The surface this antibody covers is mostly helical: a row of arginines interspersed with small side chains, and a neighboring stretch bearing threonine, tyrosine and leucine. It belongs to a DUF5133 domain-containing protein from Streptomyces.

The target sequence: MLMPDTSVITRLIARYRAQEHYVLAAPHDDSARRRFEDTAYTLCVLMCERTARDALLAAETYVGRRIRSAAPAVGEGAASGGR

The starting antibody Fv: VH: EVQLVESGGGLVQPGGSLRLSCAASGFTFSDNFMNWVRQAPGKGLEWVGEIFNKDFPTTTHYAESVKGRFTISRDDSKNSLYLQMNSLKTEDTAVYYCAREGYEFDDDGFDWDPLGPWGQGTTVTVSS VL: DIVMTQTPLSLSVTPGQPASISCKSSQSLLLNHGNTYLNWVLQKPGQSPQRLIPEASNRASGVPDRFSGSGSGTDFTLKISRVEAEDVGVYYCMQSGGHFTFGQGTKLEIK

Co-folded model of the target and the binder:
């Protein structure tokens, strides 16, 4: 499976960070906990990692590399999907 | 109370320029991705572009229809989002909305929302 | 770009009758079973767009239970079990996985 667009992964990172912060502050909210676990699982699947921590680190690394690589070059280089 | 207020719309000739602003309040602006979406008269919604939050500075993306002519920027110290529109065409005539995406959770609560809330829009008319 | 195709583009419905709107995406909007990037948005006459059903089936706060969303992958449906006069407006499906793209909209009218 091809890696999704960087903007997809970046949005998952942002969602994960916000959800983690909330769940730590409100541990009794079962609905929020389930949503957080679903986001974590999605990152694990996409980054091919077994733990959410490793998946998040891999995703952040991937996005950082792609953002630097996607900076406009001389002439228009973007063909399909941003990277 | 979260609020987004667009301004700067008006009548402009083809080939002209216009700068739109979006003033934000009621949330931590710097933690949120922001989007511009437009709606031509009698038409549907069209995404224009996005700008990422402070964790991904200088990261912007644009619809092909505006790439190279429009520039999105933000000033987190003023809680403001901007759209610089150059080389305007008649097909750029639309109501322009700013919309929040994503949300950093703080002690006040959490609400992850991929597209909301929206501002009331500002109208751009490109006509001879 | 992910193309979002809505059918029908226009509906005229007698009050109290059901309505159904279909949305098809050119690519799957399901990354795994817990993350579906399909959203329904409503624009009432003279108003800004508002969220209706995020993540395919999760009604937003304040949305009546006569609205329901279903589907997965590339095929999604919004249903209104009994249309009321206040339901008039244009309904959009929208993908939020990457940069946003919208369906053409379905205008709902009361006859």

All structures and binding outcomes here are computed predictions, with no measurements behind them. Numbering runs sequentially along each chain. Antibody residues are marked heavy or light, and unmarked residues are the target's. Each mutant is built on the best design so far, called the baseline.

## Heavy E50Q and light N35V

Heavy Glu50 forms a salt bridge with Arg11, and light Asn35 hydrogen-bonds to Thr42. If we introduce heavy E50Q and light N35V, does predicted binding go down?

Yes, it drops, and no reliable pose emerges. Glutamine lacks the charge and valine the polar side chain, so either loss could be responsible.

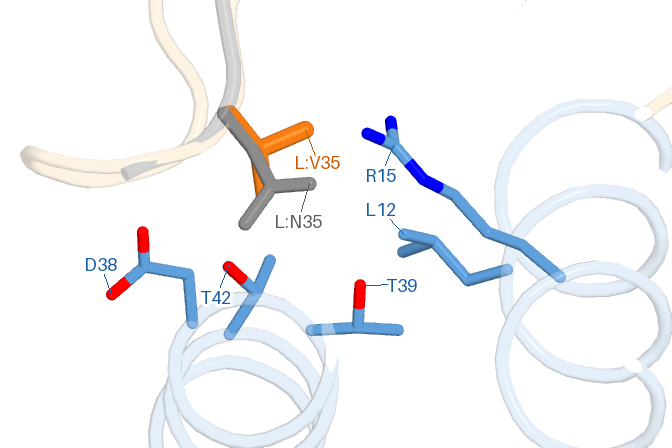
Light N35V overlaid on the baseline pose near Asp38, Thr39 and Thr42, with the old side chain gray, the new one orange and target residues blue. Only one of the repeated predictions is pictured each time, with dashes for its possible hydrogen bonds; the text counts only contacts that most of the models share.

## Heavy P57S

Heavy Pro57, in CDR-H2, makes no consistent target contact. Imagine changing only this residue, with P57S. How would affinity compare?

It is predicted to be much higher, and this mutant becomes the baseline. The serine only grazes Ile67, which hardly explains the gain. Removing proline's backbone constraint may let the loop settle better.

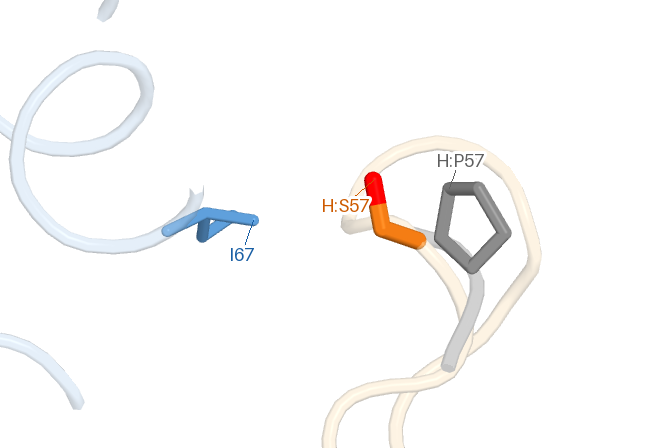
Heavy P57S beside Ile67.

## Heavy D111N and light L31D

Heavy Asp111 pairs with Arg15 and Arg35 and hydrogen-bonds to Gln19, while light Leu31 rests on Thr42 and Leu46. Is heavy D111N with light L31D an upgrade or a downgrade?

A large predicted downgrade. Heavy Asn111 only brushes Arg35, and light Asp31 scarcely reaches Thr42. Neutralizing an acid between arginines and putting a charge on a nonpolar patch could both be costly.

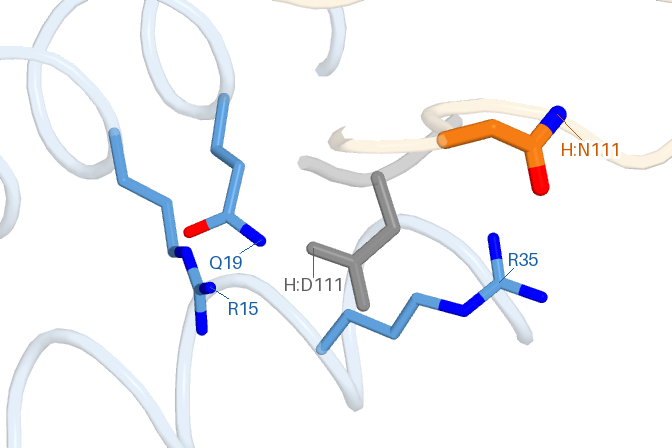
Heavy D111N with Arg15, Gln19 and Arg35.

## Light N35S and G98L

Light Asn35 hydrogen-bonds to Thr42, and light Gly98 skims Val8 and Arg11. Where does a mutant with light N35S and G98L stand?

Level with the baseline in predicted binding. The pose shifts, light Ser35 loses the hydrogen bond, and light Leu98 meets Asp5. Gains and losses may cancel.

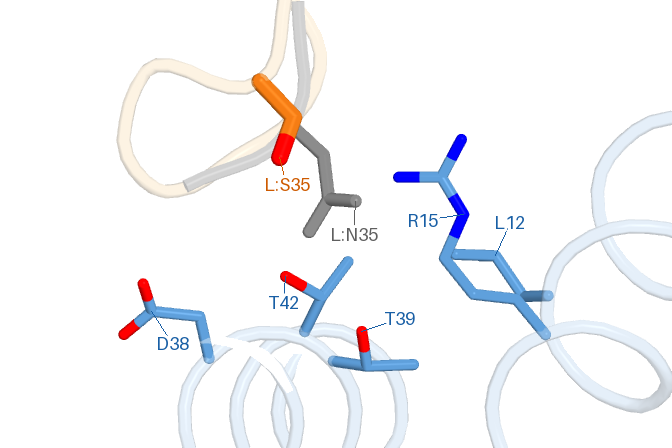
Light N35S near Asp38, Thr39 and Thr42.

## Heavy F52Y

Heavy Phe52 lies against Ser7 and Thr10. Does adding a hydroxyl with F52Y lower binding?

No, predicted binding holds steady. Tyrosine gives up Ser7 but stays on Thr10, suggesting that the shared ring does the useful work.

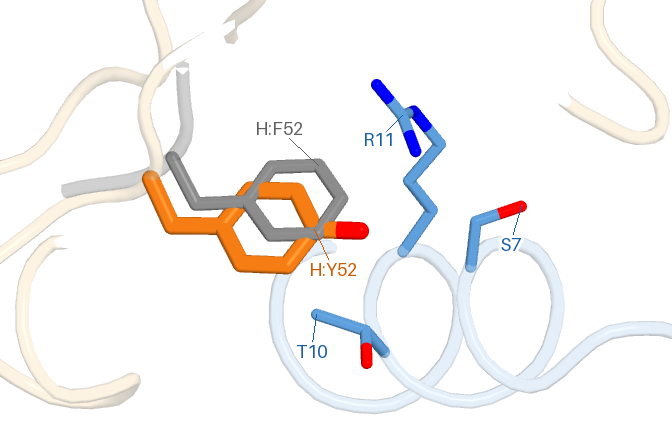
Heavy F52Y with Ser7, Thr10 and Arg11.

## Light G98H

Light Gly98 has only glancing contact with Val8 and Arg11. With G98H as the sole edit, how would affinity compare?

It is predicted to be roughly unchanged. Histidine sits against Asp5 and hydrogen-bonds to it, while heavy Phe52 leaves Ser7. The new bond may do little more than replace one to water.

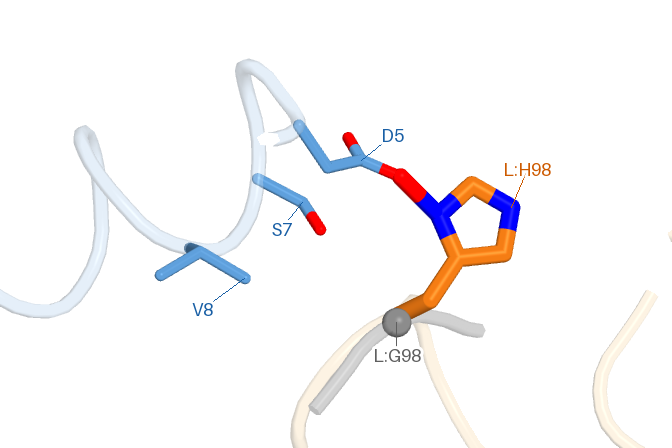
Light G98H with Asp5, Ser7 and Val8.

## Heavy F33E

Heavy Phe33, in CDR-H1, covers Thr10, Arg11 and Ala14. Is F33E a step up or down?

A long step down in predicted binding, with no dependable pose. Although an acid near Arg11 sounds attractive, this spot probably needs a broad nonpolar face.

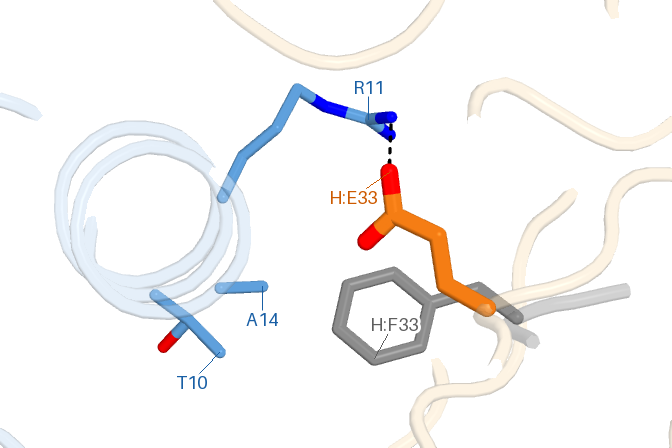
Heavy F33E with Thr10, Arg11 and Ala14.

## Heavy F56M and light L31W

Heavy Phe56 contacts Thr10 and Ile13, and light Leu31 contacts Thr42 and Leu46. Where do heavy F56M and light L31W leave the design?

Far behind the baseline, by prediction. Methionine keeps the old partners and adds Ala14 and Arg17, but tryptophan lies on Pro4 and Val8 instead of leucine's patch. Heavy Phe33 also loses Thr10. Either edit could be spoiling the fit despite the new contacts.

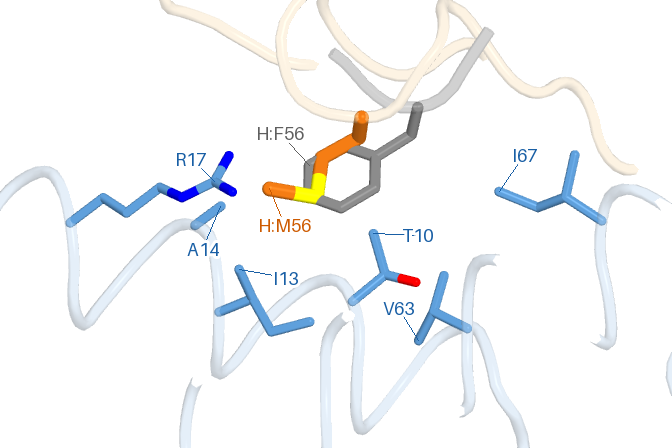
Heavy F56M with Thr10, Ile13, Ala14 and Arg17.

## Heavy T58Y and light G98P

Heavy Thr58 has no lasting target contact, and light Gly98 just skirts Val8 and Arg11. If we make heavy T58Y and light G98P, does binding fall?

No, it is predicted to rise, and both edits join the baseline. Tyrosine reaches the target's last residue, Arg83, and proline rests on Asp5, though heavy Asp111 loses its bonds to Gln19 and Arg35. Added packing or a stiffer CDR-L3 may help, but neither edit is tested alone.

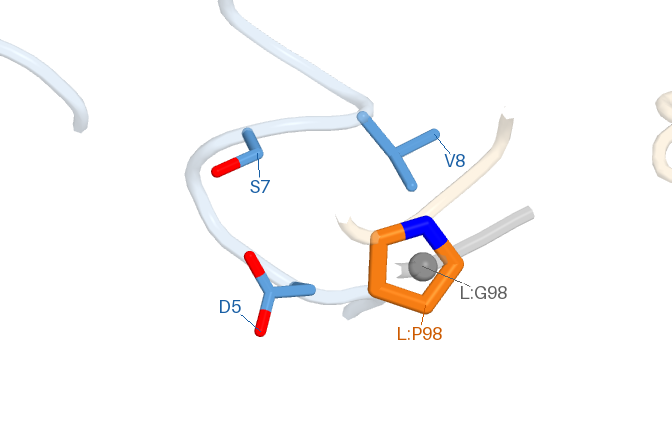
Light G98P with Asp5, Ser7 and Val8.

## Heavy G109K

Heavy Gly109, in CDR-H3, lightly touches Tyr22. Picture the baseline with just G109K. How does its affinity compare?

The computed affinity is similar. Lysine also only brushes Tyr22, so its charge probably stays in solvent.

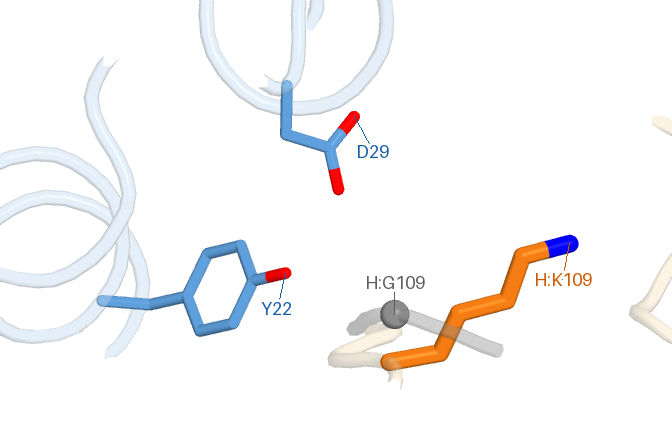
Heavy G109K with Tyr22 and Asp29.

## Heavy S57G and Y103H

Heavy Ser57 grazes Ile67, and heavy Tyr103 leans on Arg15 and Ala18. Are S57G and Y103H together an upgrade or a downgrade?

Neither: the prediction is a sideways move. Glycine still grazes Ile67 and histidine loses steady contact, while heavy Asp111 regains its bonds to Gln19 and Arg35. This fits the idea that heavy position 57 mainly benefits from losing proline.

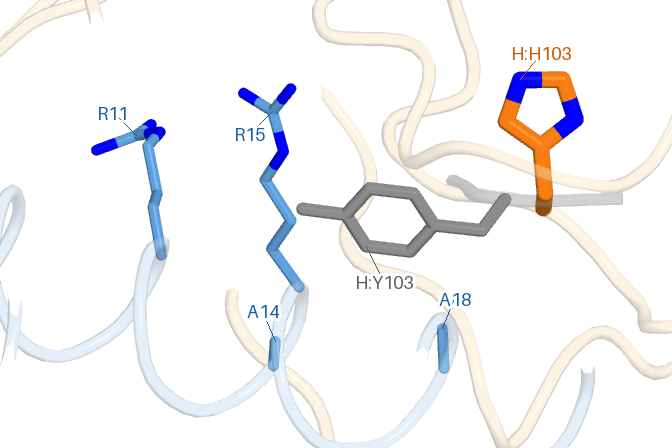
Heavy Y103H with Arg11, Ala14, Arg15 and Ala18.

## Light N32G and G97L

Light Asn32 hydrogen-bonds to Thr42, and the backbone of light Gly97 to Arg11. Where does a mutant with N32G and G97L stand?

Ahead in predicted binding, so both edits carry forward. The pose shifts, leaving light Gly32 faintly touching Tyr41 and Thr42 and light Leu97 against Val8. Heavy Asp111 gains bonds to Arg15 and Gln19. New hydrophobic contact and better seating plausibly outweigh the lost hydrogen bonds, though the edits' shares cannot be separated.

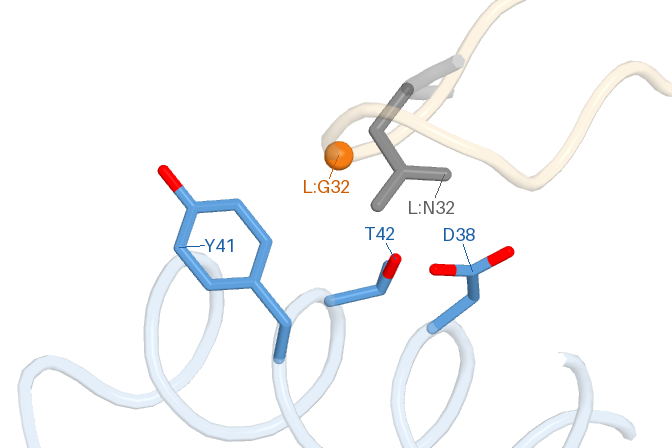
Light N32G with Asp38, Tyr41 and Thr42.

## Heavy F33L

Heavy Phe33 still spans Thr10, Arg11 and Ala14. Does F33L reduce binding?

Yes, predicted binding drops sharply. Leucine keeps only a faint touch on Arg11. Since glutamate also fares badly, the ring's size and flat shape seem to matter beyond being nonpolar.

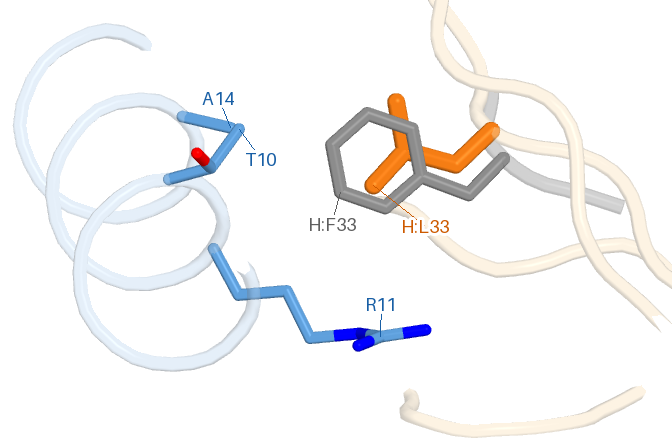
Heavy F33L with Thr10, Arg11 and Ala14.

## Heavy E50K

Heavy Glu50 pairs with Arg11. Suppose only its charge is reversed, with E50K. What happens to affinity?

It is predicted to be far lower. Lysine finds no stable partner, and the antibody adopts a different pose. Replacing attraction to Arg11 with repulsion is the likely cause.

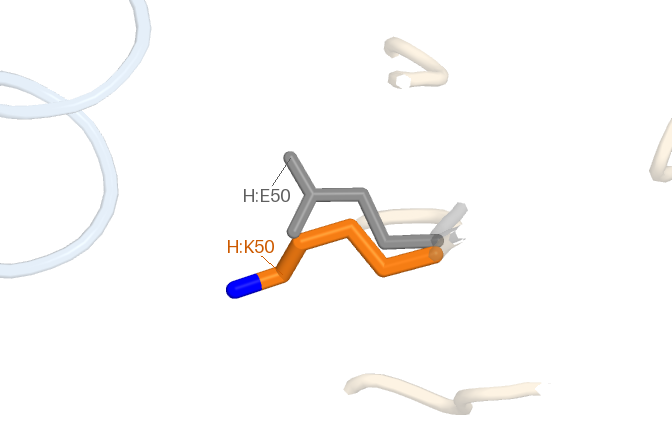
Heavy E50K, with the baseline overlaid on the new pose and no target residue near enough to draw.

## Heavy F52H and light N58W

Heavy Phe52 now contacts Ser7, Thr10 and Arg11, while light Asn58 skims Arg35. Is heavy F52H with light N58W an upgrade or a downgrade?

A steep downgrade in modelled binding. The pose is different, with histidine on Tyr22 and tryptophan on Arg65, Ile67 and Arg68. The smaller, polar ring might loosen the original site, or tryptophan might favor another.

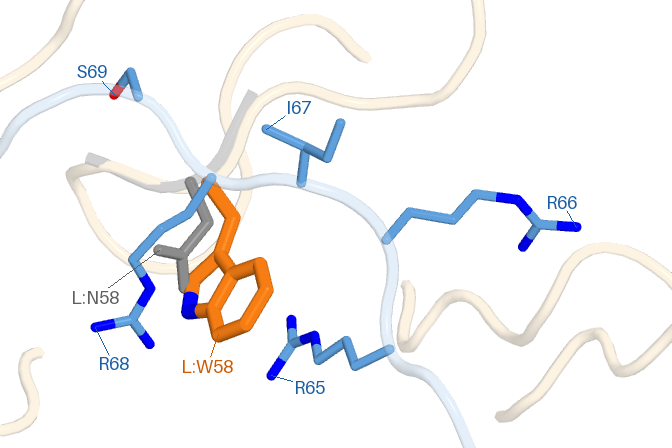
Light N58W near Arg65, Ile67 and Arg68, with the baseline overlaid on the new pose.

## Heavy F52P

Heavy Phe52 lies across Ser7, Thr10 and Arg11. Where does F52P place the design?

Far behind in predicted binding. Proline makes no steady contact, and heavy Trp112 loses Ala18. Given that tyrosine is tolerated, the missing aromatic ring is a likely cause, perhaps along with backbone strain.

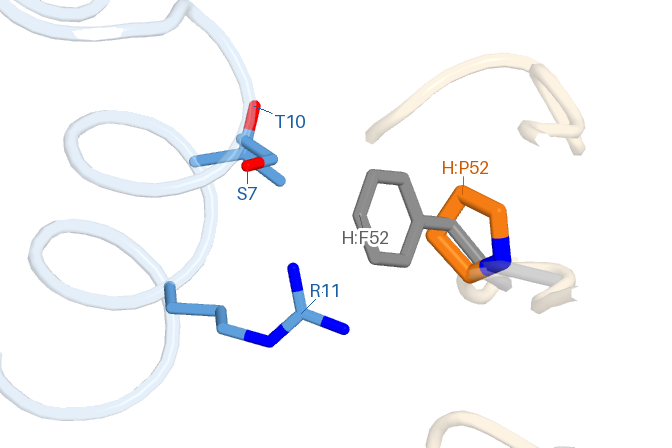
Heavy F52P with Ser7, Thr10 and Arg11.

## Light L31H

Light Leu31 rests on Thr42 and shares a backbone hydrogen bond with it. Does L31H weaken binding?

Yes, predicted binding falls. Histidine merely brushes Tyr41, and light Asn35 also loses its bond to Thr42. As with aspartate and tryptophan, the replacement may fit this patch less well than a compact aliphatic side chain.

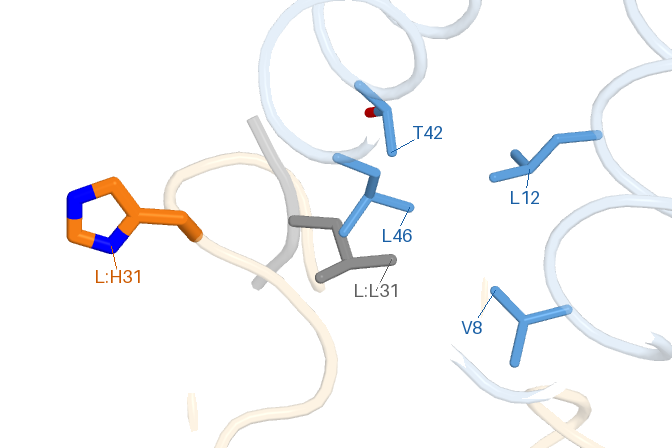
Light L31H with Val8, Leu12, Thr42 and Leu46.

## Heavy F56S and F110L

Heavy Phe56 nestles against Thr10, Ile13 and Val63, and heavy Phe110 against Ala18, Gln19 and Tyr22. Imagine making both F56S and F110L. How would affinity compare?

It is predicted to be much lower. Leucine keeps its partners, but serine hardly reaches Thr10 and Ile67. Salt bridges from heavy Asp55 to Arg17 and heavy Asp111 to Arg15 also disappear. The contacts point toward F56S, though F110L may contribute.

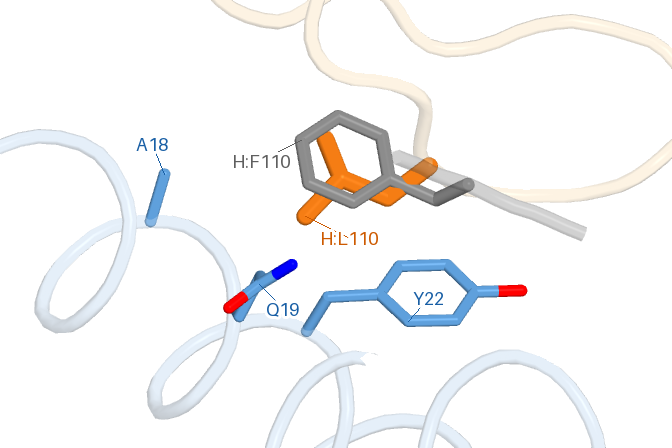
Heavy F110L with Ala18, Gln19 and Tyr22.

## The resulting design

The best design of the series carries heavy P57S and T58Y with light N32G, G97L and G98P. It is predicted to bind far better than the start, with a confidently modelled interface.

Its sequence: VH: EVQLVESGGGLVQPGGSLRLSCAASGFTFSDNFMNWVRQAPGKGLEWVGEIFNKDFSYTTHYAESVKGRFTISRDDSKNSLYLQMNSLKTEDTAVYYCAREGYEFDDDGFDWDPLGPWGQGTTVTVSS VL: DIVMTQTPLSLSVTPGQPASISCKSSQSLLLGHGNTYLNWVLQKPGQSPQRLIPEASNRASGVPDRFSGSGSGTDFTLKISRVEAEDVGVYYCMQSLPHFTFGQGTKLEIK

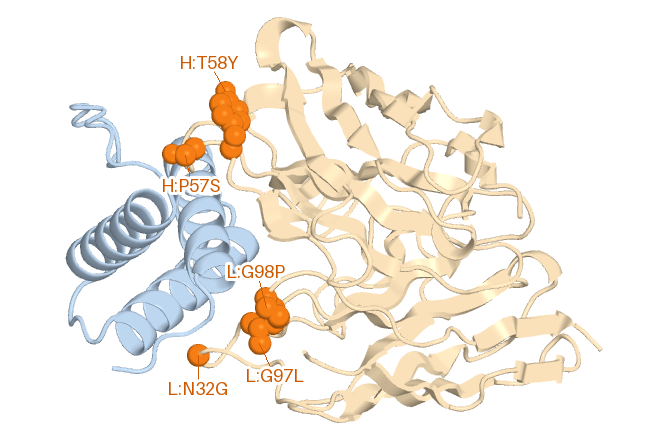
The whole complex, with the target pale blue, the antibody pale orange and side chains that differ from the start as orange spheres.

## What this target wants

The predictions favor acids facing the target's arginines: heavy Glu50 and Glu101 at Arg11, heavy Asp55 at Arg17, heavy Asp111 at Arg15 and Arg35, and light Glu55 at Arg15. Of these, only heavy Glu50 is tested alone.

They also favor aromatic rings over the helix's small side chains. The case is clearest for phenylalanine at heavy 33 and phenylalanine or tyrosine at heavy 52, with heavy Phe56, Phe110 and Trp112 extending the cover. Light Leu31 and Asn35 supply aliphatic packing and hydrogen bonding at Thr42, and light Leu97 covers Val8. Heavy 57 appears to suit a small, flexible residue, while heavy 109 and light 98 tolerate change.

The predictions argue against proline at heavy 52 or 57, a positive charge at heavy 50, losing the ring at heavy 33, and polar or bulky replacements for light Leu31.